# Fitting a helical minibinder to the loops of a GAF domain

How do you get two fairly rigid helices to grip a surface made mostly of loops, where a small greasy patch sits among polar groups and charges of both signs? That is the problem posed by this site on a GAF domain-containing protein from a Chloroflexota bacterium. Every structure and outcome here comes from computer prediction, and none has been tested experimentally.

Target sequence: MINSPAEDKVLTTLRSNLQSPISNLLGLLAATLHDNFPHYTGVYIYLLEGETLVLGPYRGRPTEHTRIPIGAGICGRAARVKETVVVDDVNADAEYIACSLQTRSEIVVPIMRDGRVFGEIDIDSDAPAAFTARDREFLEEIARLLALIWG

Starting binder, 78 residues: SIRAEIAEIQRKKQKLSDRFAQLIAQKREVRRQKAANPENGAEFQREIQVIEYQMRILVKEMGALNREEDRLRALLAQ

At the start, the binder's helix 1 lays Phe20 against the target's Ala98, Cys99, Ser100 and Leu101, pairs Arg31 with Glu64, and puts Lys13 near the like-charged Arg104. On helix 2, Val59 and Met62 touch the target's Leu101, while Asn66 packs against Arg104 and Asp70 forms a salt bridge with it.

Each candidate is built from the working design, the best so far, and compared with it. Edits are always to the binder.

## The central loop and Glu64

The first candidate changes phenylalanine 20 to arginine and arginine 31 to lysine. Its predicted affinity stands below that of the working design. No reliable bound arrangement emerges, so there are no new contacts to inspect. Replacing the ring on the target's 98–101 loop with a charge is a plausible cause, but the partner of the target's Glu64 changes too.

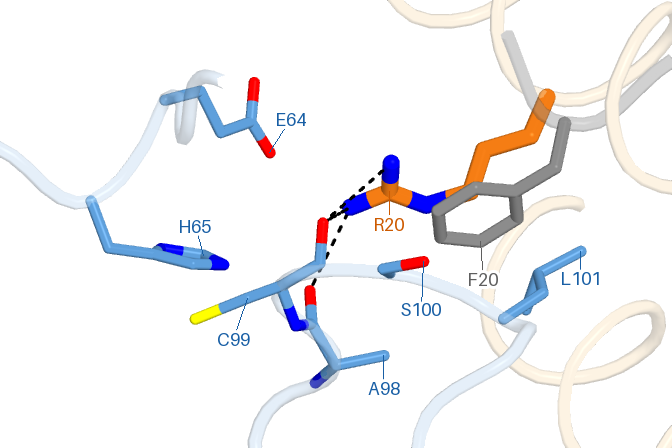
Phenylalanine 20 to arginine with target Glu64, His65 and Ala98 to Leu101; in close-ups the old side chain is gray, the new one orange and the target blue. Only one of the repeated predictions is pictured each time, with dashes for its possible hydrogen bonds; the discussion ignores those that don't recur across predictions.

With methionine 55 to lysine, predicted affinity goes up. Met55 has no steady target contact, whereas Lys55 forms a salt bridge with the target's Glu64. The binder's Arg31 gives up its own bridge, and its Glu52 ends up near that same acid. Helix 2 may simply be a better place from which to offer a positive charge. Lys55 joins the working design.

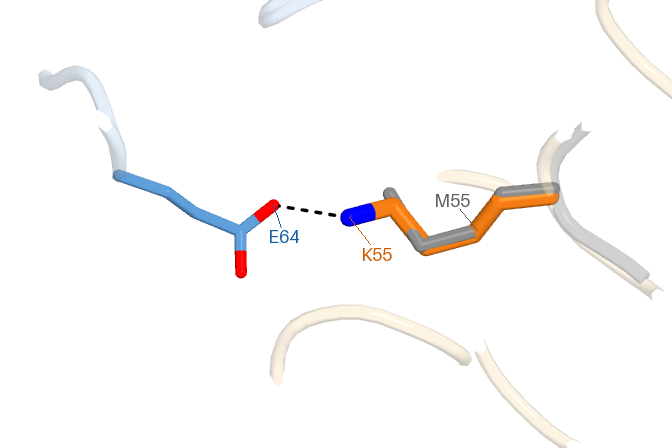
Methionine 55 to lysine with target Glu64.

## Helix 2 along Leu101 and Arg104

Once valine 59 to aspartate is made, binding is expected to decrease. Valine's packing on the target's Leu101 gives way to a hydrogen bond with Asn91. The binder's Phe20 also loses Ser100, and its Lys13 leaves Arg104. In this setting, the new bond apparently fails to repay the lost packing and the cost of stripping water from a carboxylate. Val59 stays.

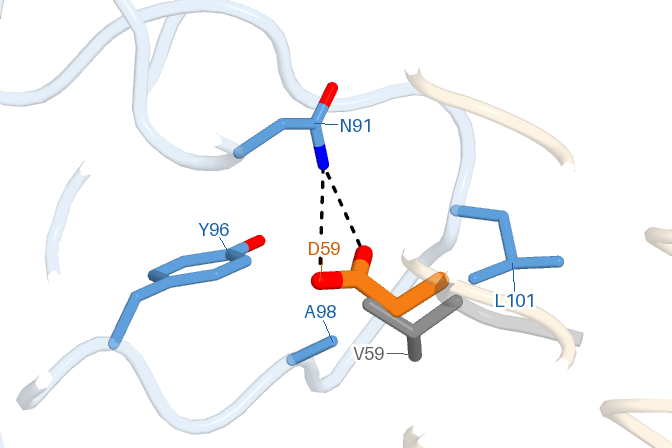
Valine 59 to aspartate with target Asn91, Tyr96, Ala98 and Leu101.

Following leucine 16 to alanine and asparagine 66 to alanine, the modelled complex shows impaired binding. Position 16 still only grazes the target's Leu101, and position 66 still meets Arg104, but both have less surface to offer. The binder's Phe20 slips off Cys99, and its Lys13 moves away from Arg104. Either truncation could be responsible, and neither is kept.

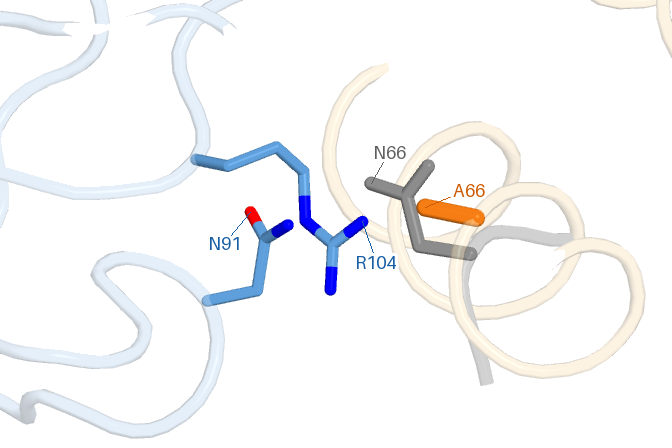
Asparagine 66 to alanine with target Asn91 and Arg104.

Asparagine 66 to leucine, on its own, seems unfavorable to predicted binding. Leucine packs against the target's Arg104 as asparagine does, and the binder's Lys13 again leaves that arginine. Like alanine, though, leucine has no side-chain hydrogen bonding, so I suspect this spot near the target's Asn91 and Arg104 prefers a polar amide. Asn66 stays.

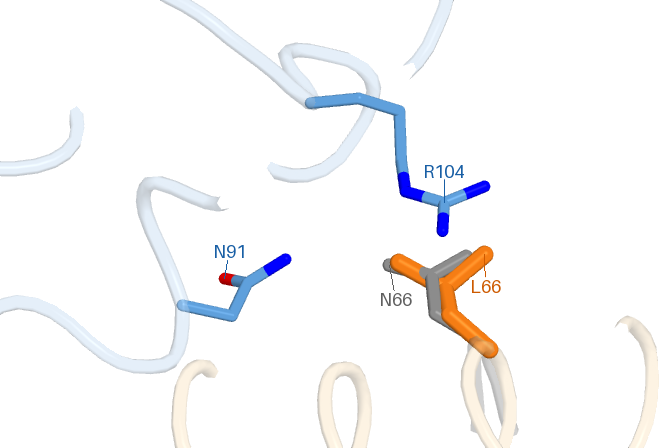
Asparagine 66 to leucine with target Asn91 and Arg104.

After valine 59 to aspartate together with methionine 62 to asparagine, predicted affinity stands above that of the working design. Both positions keep their packing on the target's Leu101, and Asn62 adds a hydrogen bond to its backbone. Loops often leave backbone groups available, and a short amide suits them well.

Asp59 alone was predicted to hurt, so the edit at 62 makes the difference, either directly or by letting the aspartate settle against Leu101. Asn62 is not tested alone, and both edits are carried forward.

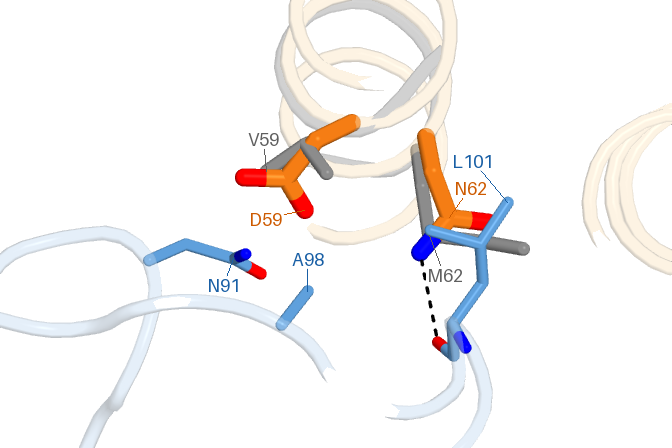
Valine 59 to aspartate and methionine 62 to asparagine with target Asn91, Ala98 and Leu101.

## Both helices around the 98–102 loop

Serine 17 to leucine with phenylalanine 20 to alanine sends predicted affinity sharply down. Leu17 packs against the target's Leu101 and Gln102, which serine only brushes, but Ala20 keeps just Leu101 and lets go of Ala98, Cys99 and Ser100. The binder's Glu52 also leaves Glu64. The missing ring is the likelier problem, although leucine's bulk could contribute. Both edits are dropped.

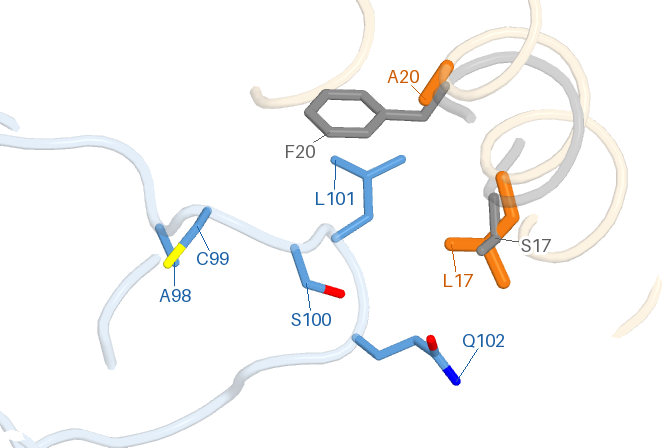
Phenylalanine 20 to alanine and serine 17 to leucine with target Ala98 to Gln102.

Once lysine 55 to tyrosine and aspartate 59 to methionine are in place, binding is expected to decrease greatly. Tyr55 finds no steady partner, so its position's salt bridge with the target's Glu64 is gone. Met59 lies against Tyr96 and Ala98 instead of Leu101. The binder's Glu52 moves off Glu64, and a hydrogen bond that its Asn66 makes to Asn91 in the working design disappears. New hydrophobic contact seems a poor trade for those polar links, and the pair is discarded.

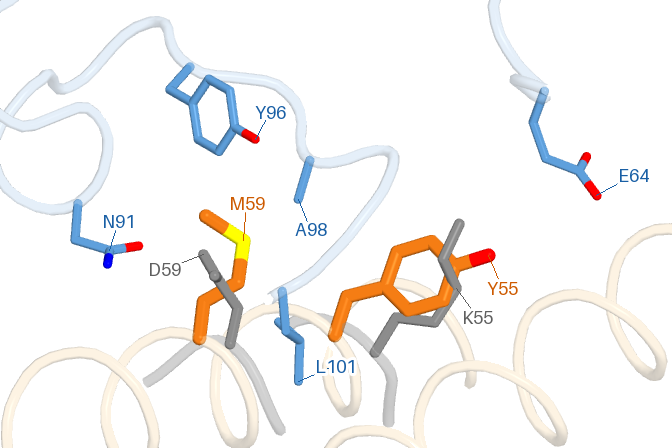
Aspartate 59 to methionine and lysine 55 to tyrosine with target Glu64, Asn91, Tyr96, Ala98 and Leu101.

Following phenylalanine 20 to valine and aspartate 70 to asparagine, the complex is predicted to show severely impaired binding. The binder has no dependable placement. Valine is hydrophobic but probably too short to span the target's loop, and neutral asparagine cannot form a salt bridge with Arg104. The two effects cannot be separated, and the working design is unchanged.

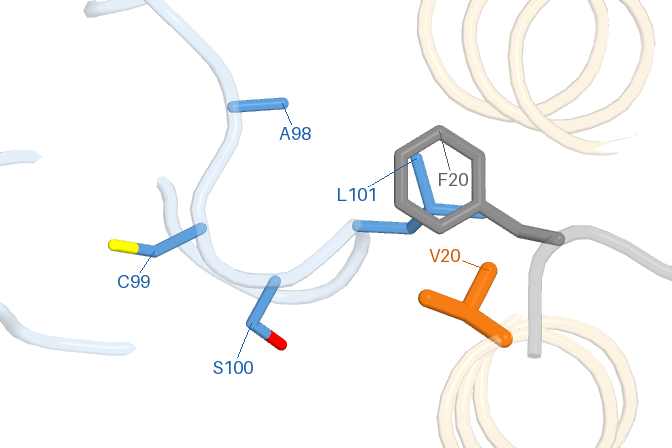
Phenylalanine 20 to valine with target Ala98, Cys99, Ser100 and Leu101.

Serine 17 to threonine appears favorable to predicted binding. Serine's glancing contacts with the target's Leu101 and Gln102 become proper packing against Gln102, although the binder's Phe20 loses Ser100. Threonine keeps the hydroxyl and adds one methyl group, which plausibly fills a small gap while remaining compatible with a polar neighbor. Thr17 enters the working design.

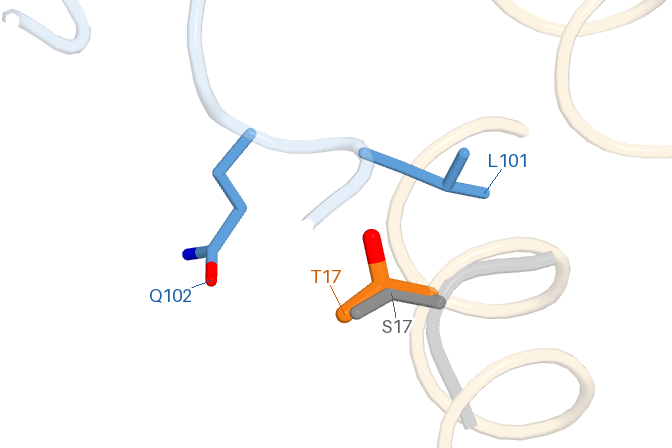
Serine 17 to threonine with target Leu101 and Gln102.

## The outer surface, the rim and the Phe20 contact

After serine 1 to glycine, predicted affinity stands about level with the working design. Neither residue makes steady target contact from the binder's N-terminus, so little change is reasonable. Ser1 stays.

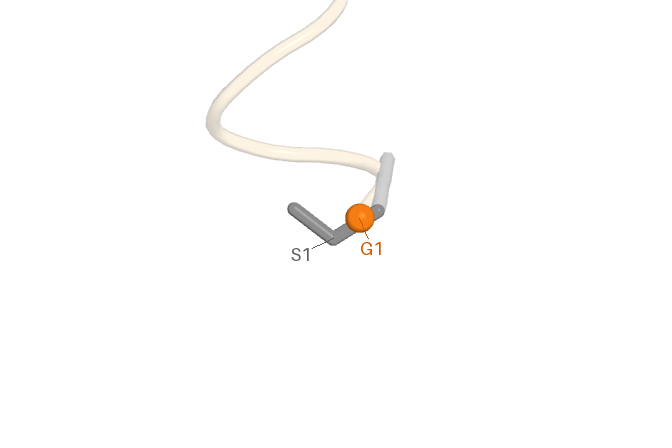
Serine 1 to glycine, with no target residue close enough to draw.

With leucine 58 to glutamate, predicted affinity goes down. Both side chains only skim the target's Leu101, so the contacts don't explain the drop. An extra acid beside the binder's Asp59 and near a hydrophobic patch might be costly. Leu58 stays.

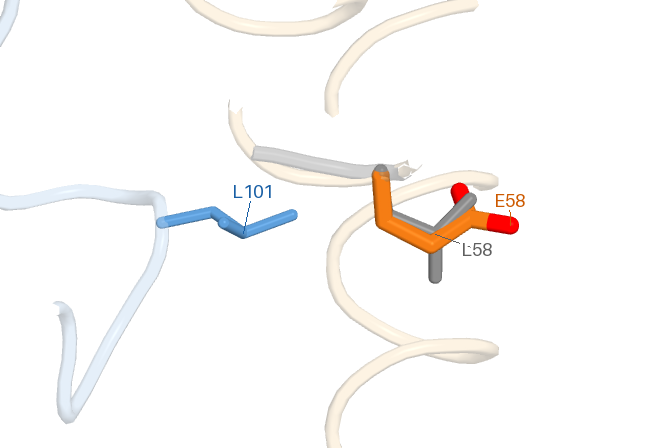
Leucine 58 to glutamate with target Leu101.

Once glutamate 5 to glutamine is made, binding is expected to stay roughly level. This helix 1 position has no lasting target contact, with or without its charge. The edit is not adopted.

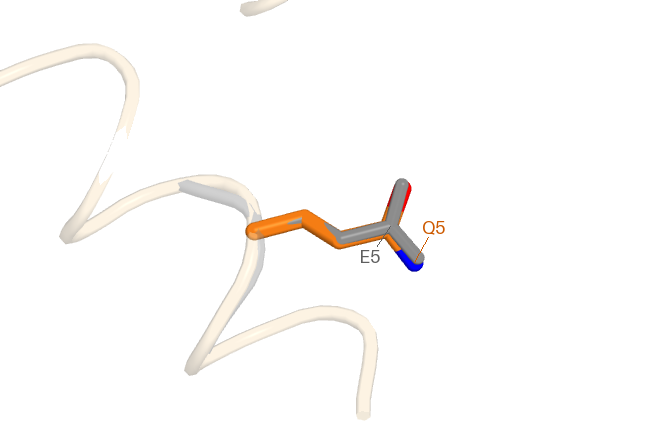
Glutamate 5 to glutamine, with no target residue close enough to draw.

Following phenylalanine 20 to lysine and aspartate 70 to glutamate, modelled binding is greatly impaired. No trustworthy complex is predicted. Glutamate preserves the charge facing the target's Arg104, though with a longer reach, while lysine puts a flexible cation where the ring covered Ala98, Cys99 and Leu101. Position 20 is again the stronger suspect, but it is not isolated. Neither edit is kept.

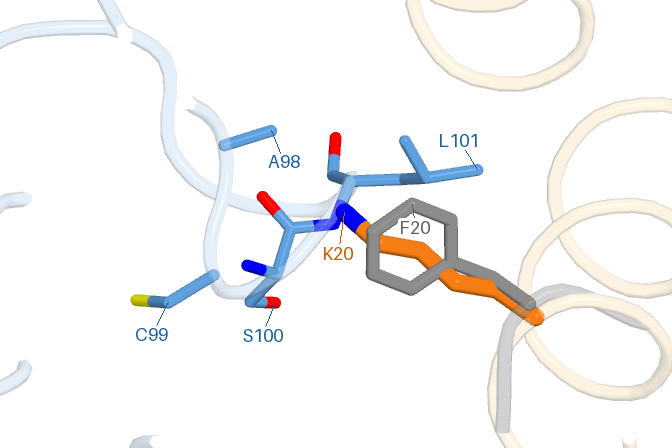
Phenylalanine 20 to lysine, laid onto the earlier design's pose, with target Ala98 to Leu101.

The next candidate combines arginine 31 to lysine, valine 50 to alanine, tyrosine 53 to alanine and isoleucine 57 to threonine. The set seems favorable to predicted binding. None of these positions holds a steady target contact before or after, so the interface offers no direct explanation. Trimming hydrophobic side chains and adding helix-friendly alanines might help the binder's own fold, but no single edit can take the credit. All four are carried forward.

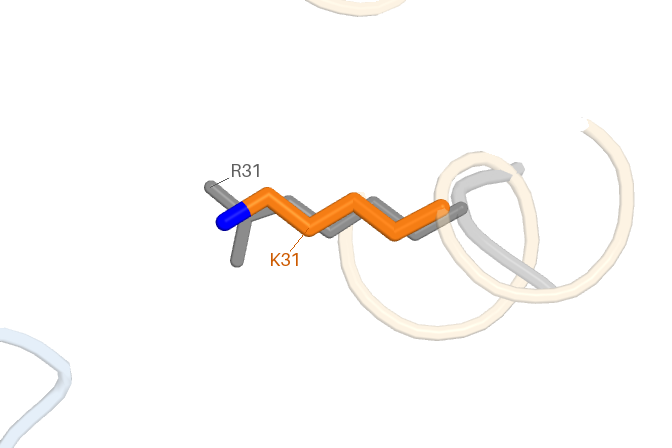
Arginine 31 to lysine, with no target residue close enough to draw.

## The two helical faces and their outskirts

After leucine 16 to glutamate, phenylalanine 20 to isoleucine, isoleucine 24 to methionine and glutamate 52 to arginine, predicted affinity stands far below the working design. The binder cannot be placed with confidence. In the working design, Leu16 brushes the target's Leu101, Phe20 covers the loop, and Ile24 packs against Glu64. Arginine at 52 ought to suit Glu64 better than an acid does, but any benefit may be swamped by reshaping the helix 1 face. The set is dropped.

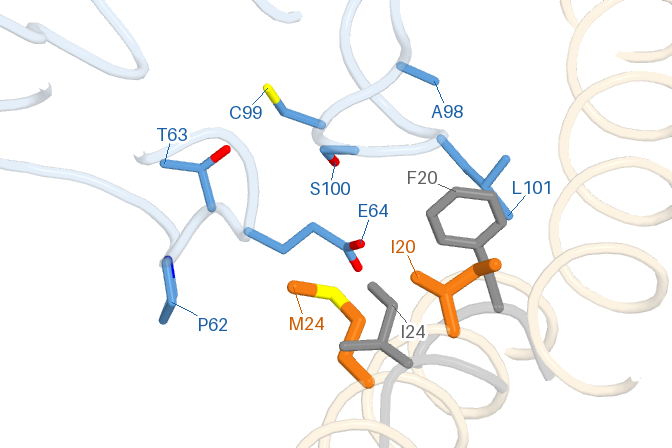
Phenylalanine 20 to isoleucine and isoleucine 24 to methionine with target Pro62 to Glu64 and Ala98 to Leu101.

With glutamate 52 to phenylalanine, leucine 58 to asparagine, aspartate 59 to asparagine and asparagine 62 to leucine, predicted affinity falls steeply. Again there is no credible bound arrangement. The edits remove an acid near the target's Glu64 and alter three neighbors of Leu101. Leucine at 62 cannot make asparagine's hydrogen bond to the target backbone, which is one reasonable explanation among several. None is retained.

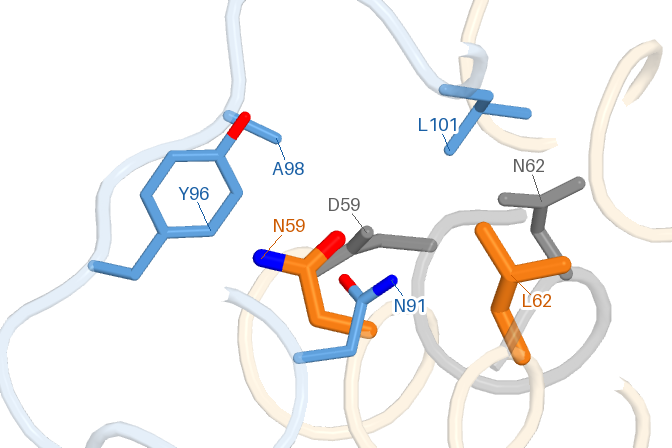
Aspartate 59 to asparagine and asparagine 62 to leucine with target Asn91, Tyr96, Ala98 and Leu101.

Once glutamate 61 to glutamine is made, binding is expected to remain about the same. Although it adjoins the binder's Asn62, this position engages the target steadily in neither form. Glu61 stays.

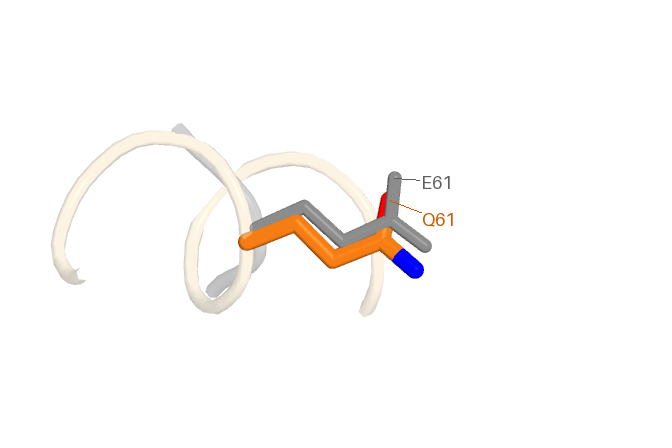
Glutamate 61 to glutamine, with no target residue close enough to draw.

Following isoleucine 2 to leucine and asparagine 40 to arginine, predicted binding is essentially unchanged. One sits at the start of helix 1 and the other in the binder's connecting loop, and neither has a steady target partner before or after. Both are left out.

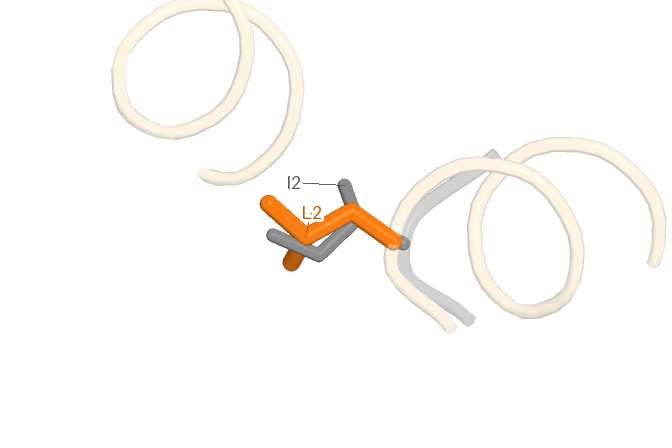
Isoleucine 2 to leucine, with no target residue close enough to draw.

## What this target wants

The best design overall carries Thr17, Lys31, Ala50, Ala53, Lys55, Thr57, Asp59 and Asn62. It is predicted to bind far better than the start, with a confidently modelled interface.

Final binder: SIRAEIAEIQRKKQKLTDRFAQLIAQKREVKRQKAANPENGAEFQREIQAIEAQKRTLDKENGALNREEDRLRALLAQ

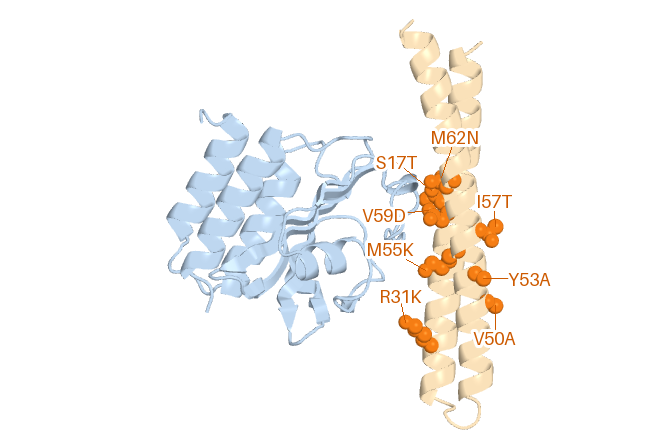
The whole final complex, target pale blue and binder pale orange, with side chains that differ from the start as orange spheres.

The predictions favor an aromatic center surrounded by well-placed polar groups. The binder's Phe20 covers the target's Ala98, Cys99 and Leu101. Every candidate replacing it does worse, though always with other edits alongside. Nearby, they favor a small threonine at binder position 17 against Gln102, and short polar side chains against Leu101: Asp59 paired with Asn62, whose amide reaches the target backbone.

On one flank, the target's Glu64 takes positive charge from the binder's Lys55 and Lys27, with Ile24 packed against it. On the other, the binder's Asn66 hydrogen bonds to Asn91 and rests on Arg104, which Asp70 meets in a salt bridge. Like charges persist between binder Lys13 and target Arg104, and between binder Glu52 and target Glu64; no candidate shows that relieving them helps.

The predictions argue against small, aliphatic or charged replacements for Phe20, a hydrophobic residue at 66, glutamate at 58, aspartate at 59 without its partner at 62, and trading the polar contacts of helix 2 for hydrophobic bulk.